Mutating a minibinder against DEHA2G17182p

The surface this binder covers on DEHA2G17182p, a protein from the Debaryomycetaceae, is mostly helical, with leucines and isoleucines set among polar and acidic side chains. Every structure and binding effect described here is inferred by computation, and none is measured.

Target: MSAETKPININEFQIAIKDLSDENLHSIKNQLINSISKLEDTDDILENEIISTKEEISNLKESESHDQLKNDLDLYSESIEENTIVIENQNQRLVALNEELKRRGLVTSESGKEDNGVYL

Starting binder, 87 residues: SSSSASTVVRILKKLIEELAQQAENKIQRPTFKRLVEKAKEYAAAADDDDDVEKLEKLLEILENYLEAYPSPSALSKALLEFLAENQ

In silico complex, binder last:
């Protein structure tokens, strides 16, 4: 039995958060924001590593093997693709959390207000 | 001199090895496991000042992943599944 390791889709998440305390909702929201930020920072590093690795490949003689550097490019690209999917899913969860907090009367319009791009 | 540069490389290699062990036990994403293996291989081979920048980048990647996927003790058991997106 491994049901506890199964990811929760957005529909299951929307249902589950209705049973959580206000404090847990805020905690999950803050953790999701931090997780997204760290994955975005990592994608920036990986993009730079892709550029560097392509430069290394361009400097190799035609008689030299590219195999390890190409494996690195695949790894970095696949990591970014995976992270992007996670970020998209976590942003969906943030939307659901904000909607539930609004339903409870806990989120004011300051975080959702974008009339001049200033955040308070 | 050159021995102080070798000391910085040694420290960075040990930090990467330590974080890699933590990460292998906590994060089960397939591409991340390959990143950890790459970091360990690079750290094992690194031995001069030209390696410092890459060691620092690998260290930052490992730290970022560990912060992106929090410890189970920091969240309730039910909340960990909300943060797991590896399917």

Each design mutates the running best and is compared with it. The starting binder holds that place at first.

Q: Binder Glu67 forms a salt bridge with target Lys38, binder Leu83 rests on target Gln31 and Leu32, and binder Gln87 has no steady partner. Does p.Glu67Gly + p.Leu83Val + p.Gln87Leu disrupt association with the target?

A: Yes, predicted association is severely disrupted, and no reliable pose emerges. Glycine removes the charge pair and tends to destabilize helices, while valine has less reach than leucine. Either could contribute.

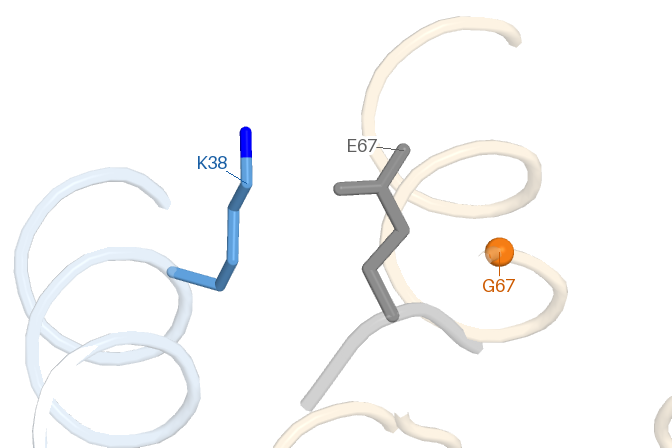
p.Glu67Gly laid onto the earlier pose by target Lys38, with the old side chain gray, the new one orange and target residues blue. Dashes in these pictures mark polar contacts in a single prediction; the text goes by what most predictions agree on, which may be fewer bonds.

Q: Besides Glu67 and Leu83, the binder has loop residue Tyr69, which grazes target Leu39 and Val86. If p.Glu67Leu + p.Tyr69His + p.Leu83Phe went in, would the complex be more or less stable?

A: Far less stable, by prediction, with the binder's placement uncertain. Leucine suits a helix but cannot pair with target Lys38, so lost charge is a suspect this design shares with the previous one.

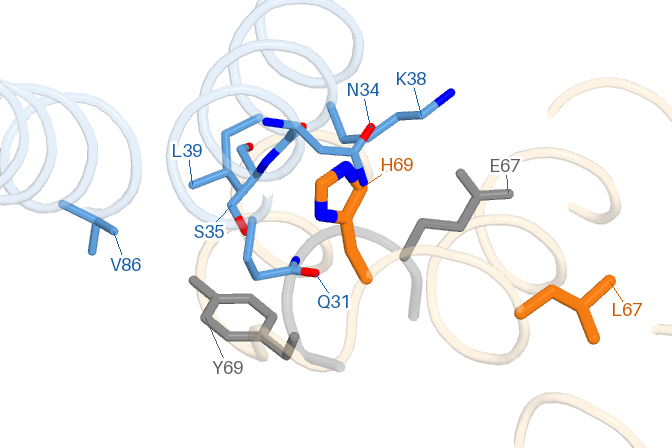
p.Glu67Leu + p.Tyr69His laid onto the earlier pose, near target Lys38, Leu39 and Val86.

Q: Binder Lys54 pairs with target Glu49. Binder Ala68 sits against target Ser35 and Leu39, its backbone hydrogen-bonded to the serine, and binder Leu79 meets target Leu20 and Ile28. Is p.Lys54Glu + p.Ala68Leu + p.Leu79Val likely to harm binding?

A: Yes, it is predicted to be very harmful, and no dependable complex results. The new glutamate would face another acid, and leucine may be too large where the binder's backbone comes so close to the target.

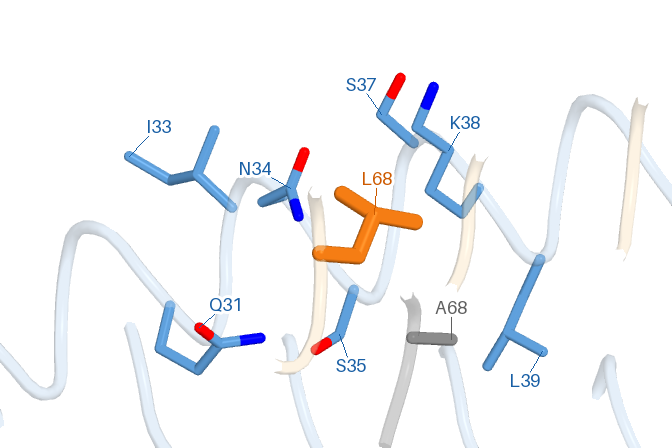
p.Ala68Leu laid onto the earlier pose, among target residues including Ser35, Lys38 and Leu39.

Q: Binder Tyr65 lies on target Thr42 and hydrogen-bonds to target Asn83, one helical turn from Ala68 and its contact with target Ser35. With p.Tyr65Glu + p.Ala68His + p.Gln87Leu, the last at a position without steady contacts, is binding tightened or loosened?

A: Greatly loosened, by the look of the model, which cannot settle on a pose. Glutamate lacks tyrosine's broad packing surface, and histidine may crowd the space that alanine fits.

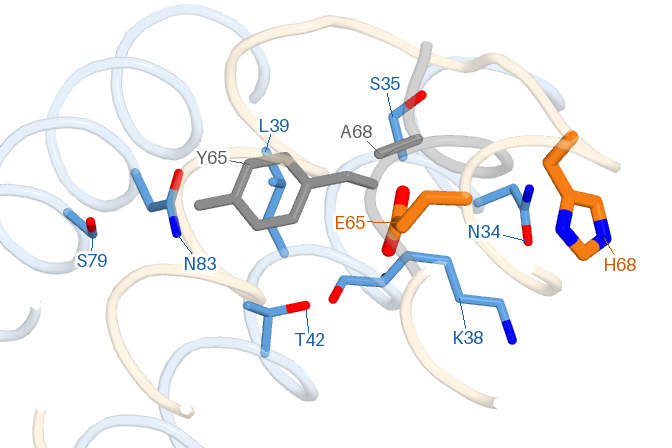
p.Ala68His + p.Tyr65Glu laid onto the earlier pose, near target Ser35, Leu39, Thr42 and Asn83.

Q: Binder Arg29 leans on target Glu82. Binder Thr31 hydrogen-bonds to that glutamate and touches target Glu78 and Ser79, while Leu83 meets target Gln31 and Leu32. Should I prioritize p.Arg29Phe + p.Thr31Asn + p.Leu83Tyr when choosing binders to make?

A: No, deprioritize it; predicted binding falls. Phe29 reaches target Glu82 and Val86, and Asn31 keeps threonine's neighbors while bonding to the backbone of target Glu78. The pose shifts, however, putting Tyr83 on target Ala16. Binder Leu79 loses target Ile28, and binder Phe82 loses Ala16. Those losses, or the missing positive charge, may outweigh the gains.

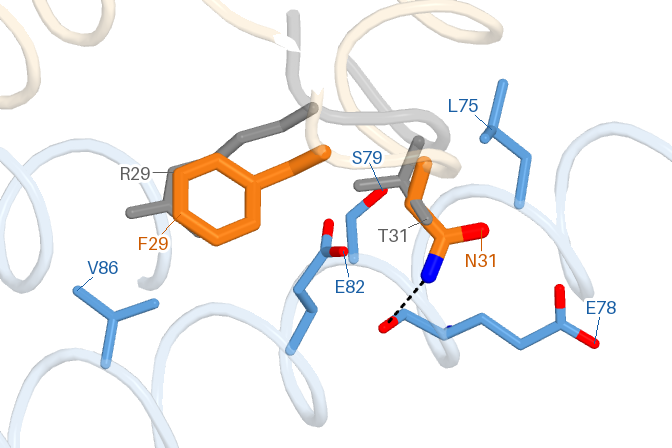
p.Thr31Asn + p.Arg29Phe, with target Glu78, Ser79, Glu82 and Val86.

Q: Binder Arg29 touches target Glu82, and binder Glu60 lies against target Ile45. Can you tell me whether p.Arg29Asn + p.Glu60Ile makes the binder less sticky toward the target?

A: Yes, it is computed to be less sticky. Asn29 hydrogen-bonds to target Glu82 and Ile60 still meets Ile45, but the binder moves, separating its Leu79 from target Leu20 and its Phe82 from target Ala16. A neutral hydrogen bond may be a poor substitute for a positive charge beside this acid.

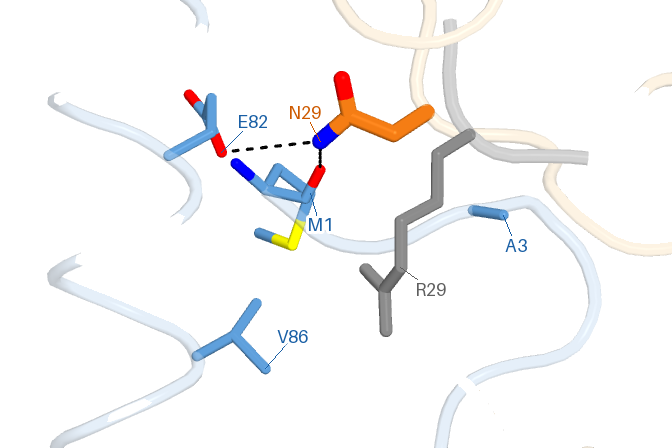
p.Arg29Asn, with target residues including Glu82 and Val86.

Q: Binder Arg34 lies across target Leu75 and pairs with target Glu78, Glu67 pairs with target Lys38, and binder Pro70 touches target Gln31. Does p.Arg34Ala + p.Glu67Leu + p.Pro70His disrupt association?

A: Yes, modelled association is badly disrupted, leaving no trustworthy pose. The design gives up the side chains behind two salt bridges and a proline that may stiffen its loop, and their effects cannot be separated.

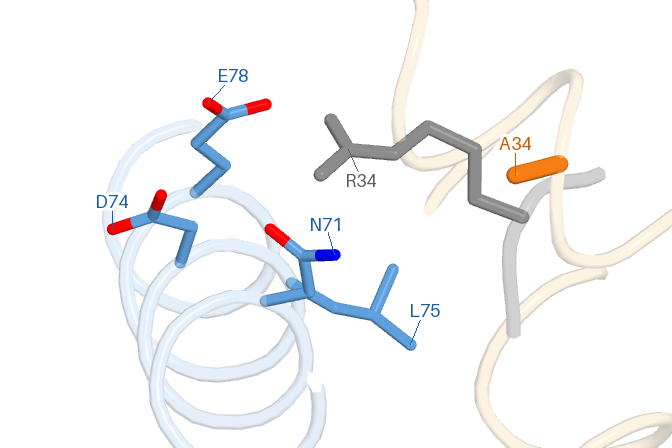
p.Arg34Ala, with target Asn71, Asp74, Leu75 and Glu78.

Q: Binder Thr31 nestles among target Glu78, Ser79 and Glu82, Glu60 meets target Ile45, and Glu67 meets target Lys38. Would p.Thr31Tyr + p.Glu60Leu + p.Glu67Tyr make the complex more or less stable?

A: Much less stable, the prediction says, and the arrangement of the chains is unresolved. Tyrosine may overfill threonine's niche, and position 67 again has no acid to offer the lysine.

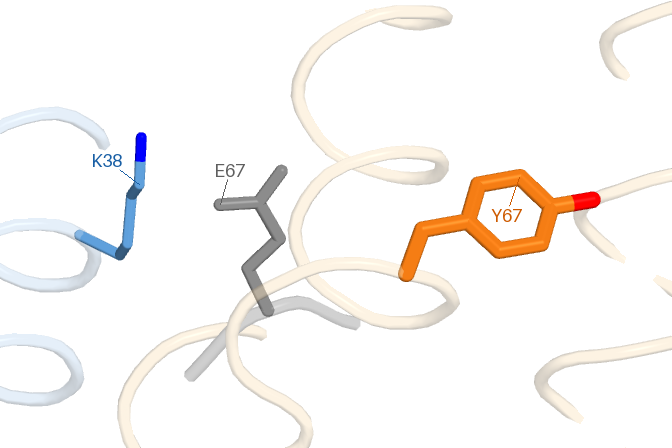
p.Glu67Tyr laid onto the earlier pose, beside target Lys38.

Q: Binder Ala68 presses on target Ser35 and Leu39, Tyr69 brushes target Leu39 and Val86, and binder Glu81 holds no lasting contact. Is p.Ala68Gly + p.Tyr69Trp + p.Glu81Arg likely to be harmful?

A: Yes, serious harm is expected, and the binder cannot be placed with confidence. Glycine cannot crowd anything, so if position 68 is responsible, alanine's methyl group and preference for helices probably matter too. The bulky tryptophan is another candidate.

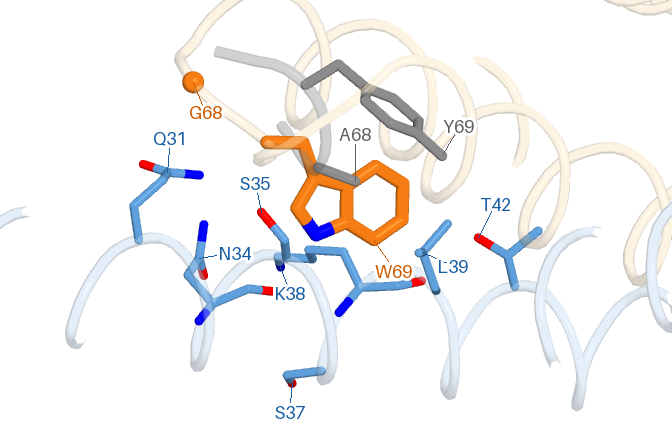
p.Ala68Gly + p.Tyr69Trp laid onto the earlier pose, near target Ser35, Lys38 and Leu39.

Q: Binder Lys57 pairs with target Glu49. Binder Phe82 contacts target Ile8, Phe13 and Ala16, and its backbone hydrogen-bonds to target Arg93. With p.Lys57Arg + p.Phe82Ala, is binding tightened or loosened?

A: Tightened, according to the prediction, so this becomes the running best and both mutations carry forward. Arg57 keeps the salt bridge and also lies against target Ile45, while Ala82 has no steady contact. Arginine's extra reach may help, or removing the ring may let the binder's fourth helix settle differently. Neither mutation is tested alone.

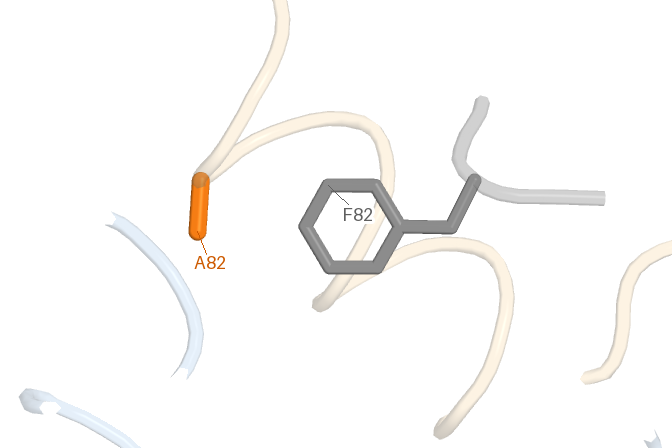
p.Phe82Ala, with the old binder laid onto the new pose and no target residue near enough to draw.

Q: In the new running best, Arg34 meets target Leu75 and Glu78, and Ala68 meets target Ser35 and Leu39. Glu67 pairs with target Lys38 and makes a backbone hydrogen bond to target Asn34. Should I prioritize p.Arg34Tyr + p.Glu67Lys + p.Ala68Glu?

A: No; predicted binding falls steeply, without a credible pose. Tyrosine cannot form arginine's salt bridge, Lys67 would face a like charge, and glutamate probably fits poorly in alanine's small space.

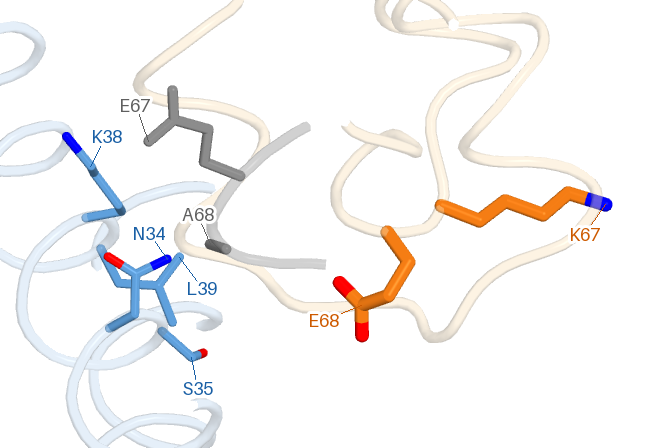
p.Ala68Glu + p.Glu67Lys laid onto the earlier pose, near target Asn34, Ser35, Lys38 and Leu39.

Q: Binder Ile61 covers target Thr42, Ile45 and Leu46, while Tyr65 touches target Thr42 and bonds to target Asn83. Does the p.Ile61Lys + p.Tyr65Ile variant become less sticky?

A: Yes, far less sticky in the model, which finds no convincing placement. Lysine would bring a charge into a largely nonpolar patch, and isoleucine cannot supply tyrosine's hydrogen bond.

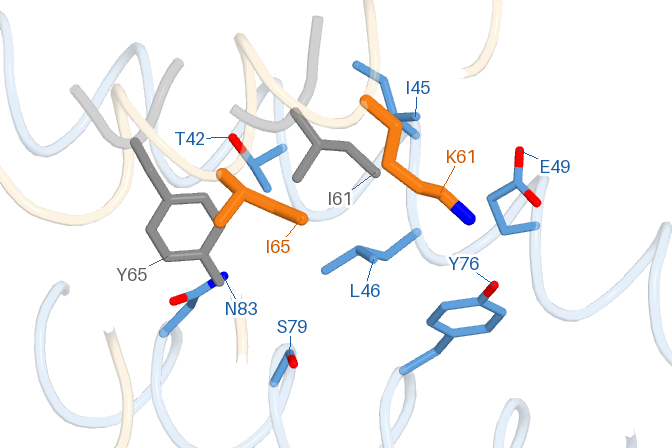
p.Ile61Lys + p.Tyr65Ile laid onto the earlier pose, near target Thr42, Ile45, Leu46 and Asn83.

Q: Binder Leu83 now rests on target Ile8 and Ala16, and Ala68 remains against target Ser35 and Leu39. Does p.Ala68His + p.Leu83Asn disrupt association?

A: Yes, computed association is heavily disrupted. In a shifted pose, His68 only grazes target Ser35, without the backbone hydrogen bond, and Asn83 scarcely reaches target Leu20. Binder Leu79 also loses target Ile28. Histidine may hold the chains apart, and polar asparagine seems ill-suited to leucine's nonpolar neighbors.

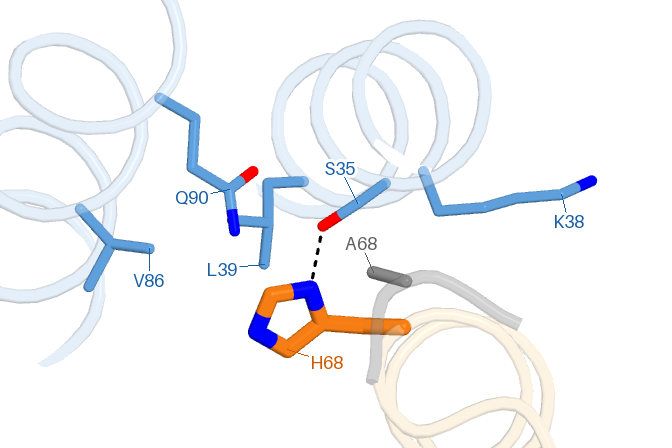
p.Ala68His, with target residues including Ser35, Lys38 and Leu39.

Q: Binder Tyr42 has no regular target partner, whereas Ile61 spans target Thr42, Ile45 and Leu46. Would the complex be more or less stable with p.Tyr42His + p.Ile61Ala?

A: It is predicted to be far less stable. His42 still has no partner, and Ala61 retains only target Ile45. The pose shifts, and binder Leu79 trades target Ile28 for Ile8. Together with the lysine result, this suggests that position 61 needs nonpolar bulk, although His42 could affect the binder's own fold.

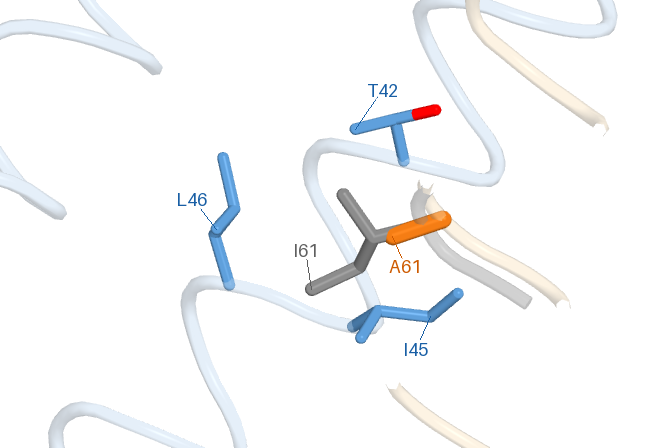
p.Ile61Ala, with target Thr42, Ile45 and Leu46.

Q: Binder Ile27 makes no steady contact, Arg29 now forms a salt bridge with target Glu82, and Glu60 touches target Ile45. Is p.Ile27Met + p.Arg29Ser + p.Glu60Arg likely to be harmful?

A: Yes, likely harmful, going by the prediction. The pose moves, with Met27 still unengaged, Ser29 hydrogen-bonded to target Glu82, and Arg60 keeping Ile45 while pairing with target Asp41. Despite that new salt bridge, the design fares like the others that remove Arg29, hinting that its charge matters.

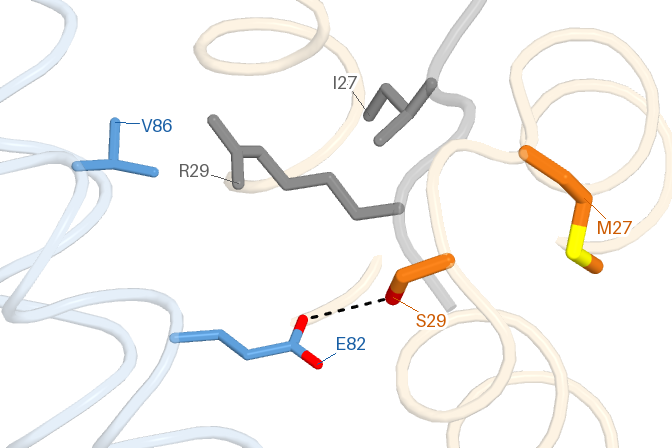
p.Arg29Ser + p.Ile27Met, with target Glu82 and Val86.

Q: Binder Glu41 lacks a steady partner, Tyr69 now lies on target Leu39 and Val86, and the binder's own Leu75 touches target Asn24. With p.Glu41Gln + p.Tyr69Phe + p.Leu75Ala, is binding tightened or loosened?

A: Tightened, by the look of the model, and all three mutations are kept. Gln41 stays out of contact, Phe69 retains both neighbors, and Ala75 touches target Ile28 as well as Asn24. Binder Leu79, Ala82 and Leu83 gain target Phe13, Ala16 and Glu12, respectively. The smaller residue at 75 may let the fourth helix sit closer, and phenylalanine may suit its nonpolar neighbors better, but no single mutation can be credited.

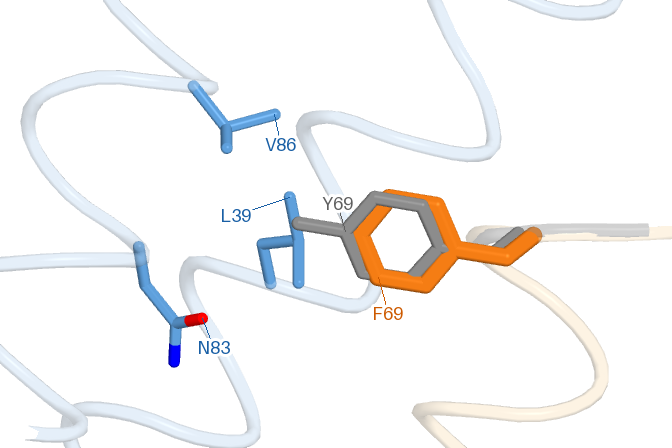
p.Tyr69Phe, with target Leu39, Asn83 and Val86.

The best design overall is this last one, carrying p.Glu41Gln + p.Lys57Arg + p.Tyr69Phe + p.Leu75Ala + p.Phe82Ala. It is predicted to bind far better than the start, with a confidently modelled interface.

Final binder: SSSSASTVVRILKKLIEELAQQAENKIQRPTFKRLVEKAKQYAAAADDDDDVEKLERLLEILENYLEAFPSPSAASKALLEALAENQ

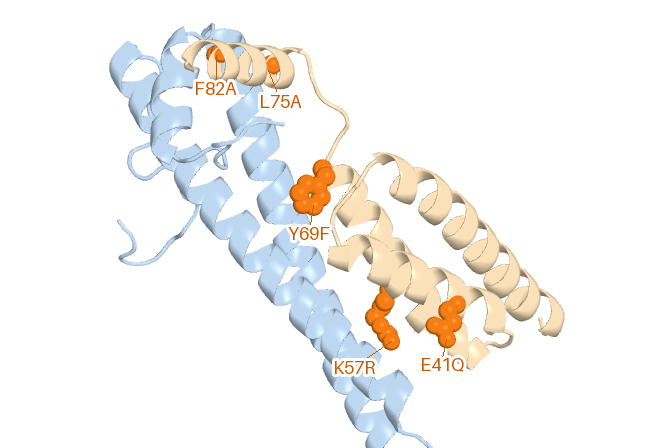
The final complex, with the target pale blue, the binder pale orange and side chains that differ from the start as orange spheres.

What does this target want? Because the mutations come in groups, each preference is an inference. On the binder's third helix, the predictions favor nonpolar bulk at 61 against target Thr42, Ile45 and Leu46, tyrosine at 65 reaching target Asn83, and alanine at 68 against target Ser35 and Leu39. Phenylalanine follows at 69, on target Leu39 and Val86. On the fourth helix, they favor leucines at 79 and 83 with small alanines at 75 and 82, covering the region around target Phe13, Ala16 and Ile28.

They also favor matched charges: binder Arg29 with target Glu82, Arg34 with target Glu78, Lys54 and Arg57 with target Glu49, and Glu67 with target Lys38. The compact, polar Thr31 hydrogen-bonds to target Glu82 as well. The predictions argue against removing or reversing those charges, putting a charged or tiny residue at 61, or replacing Ala68 with anything larger or with glycine.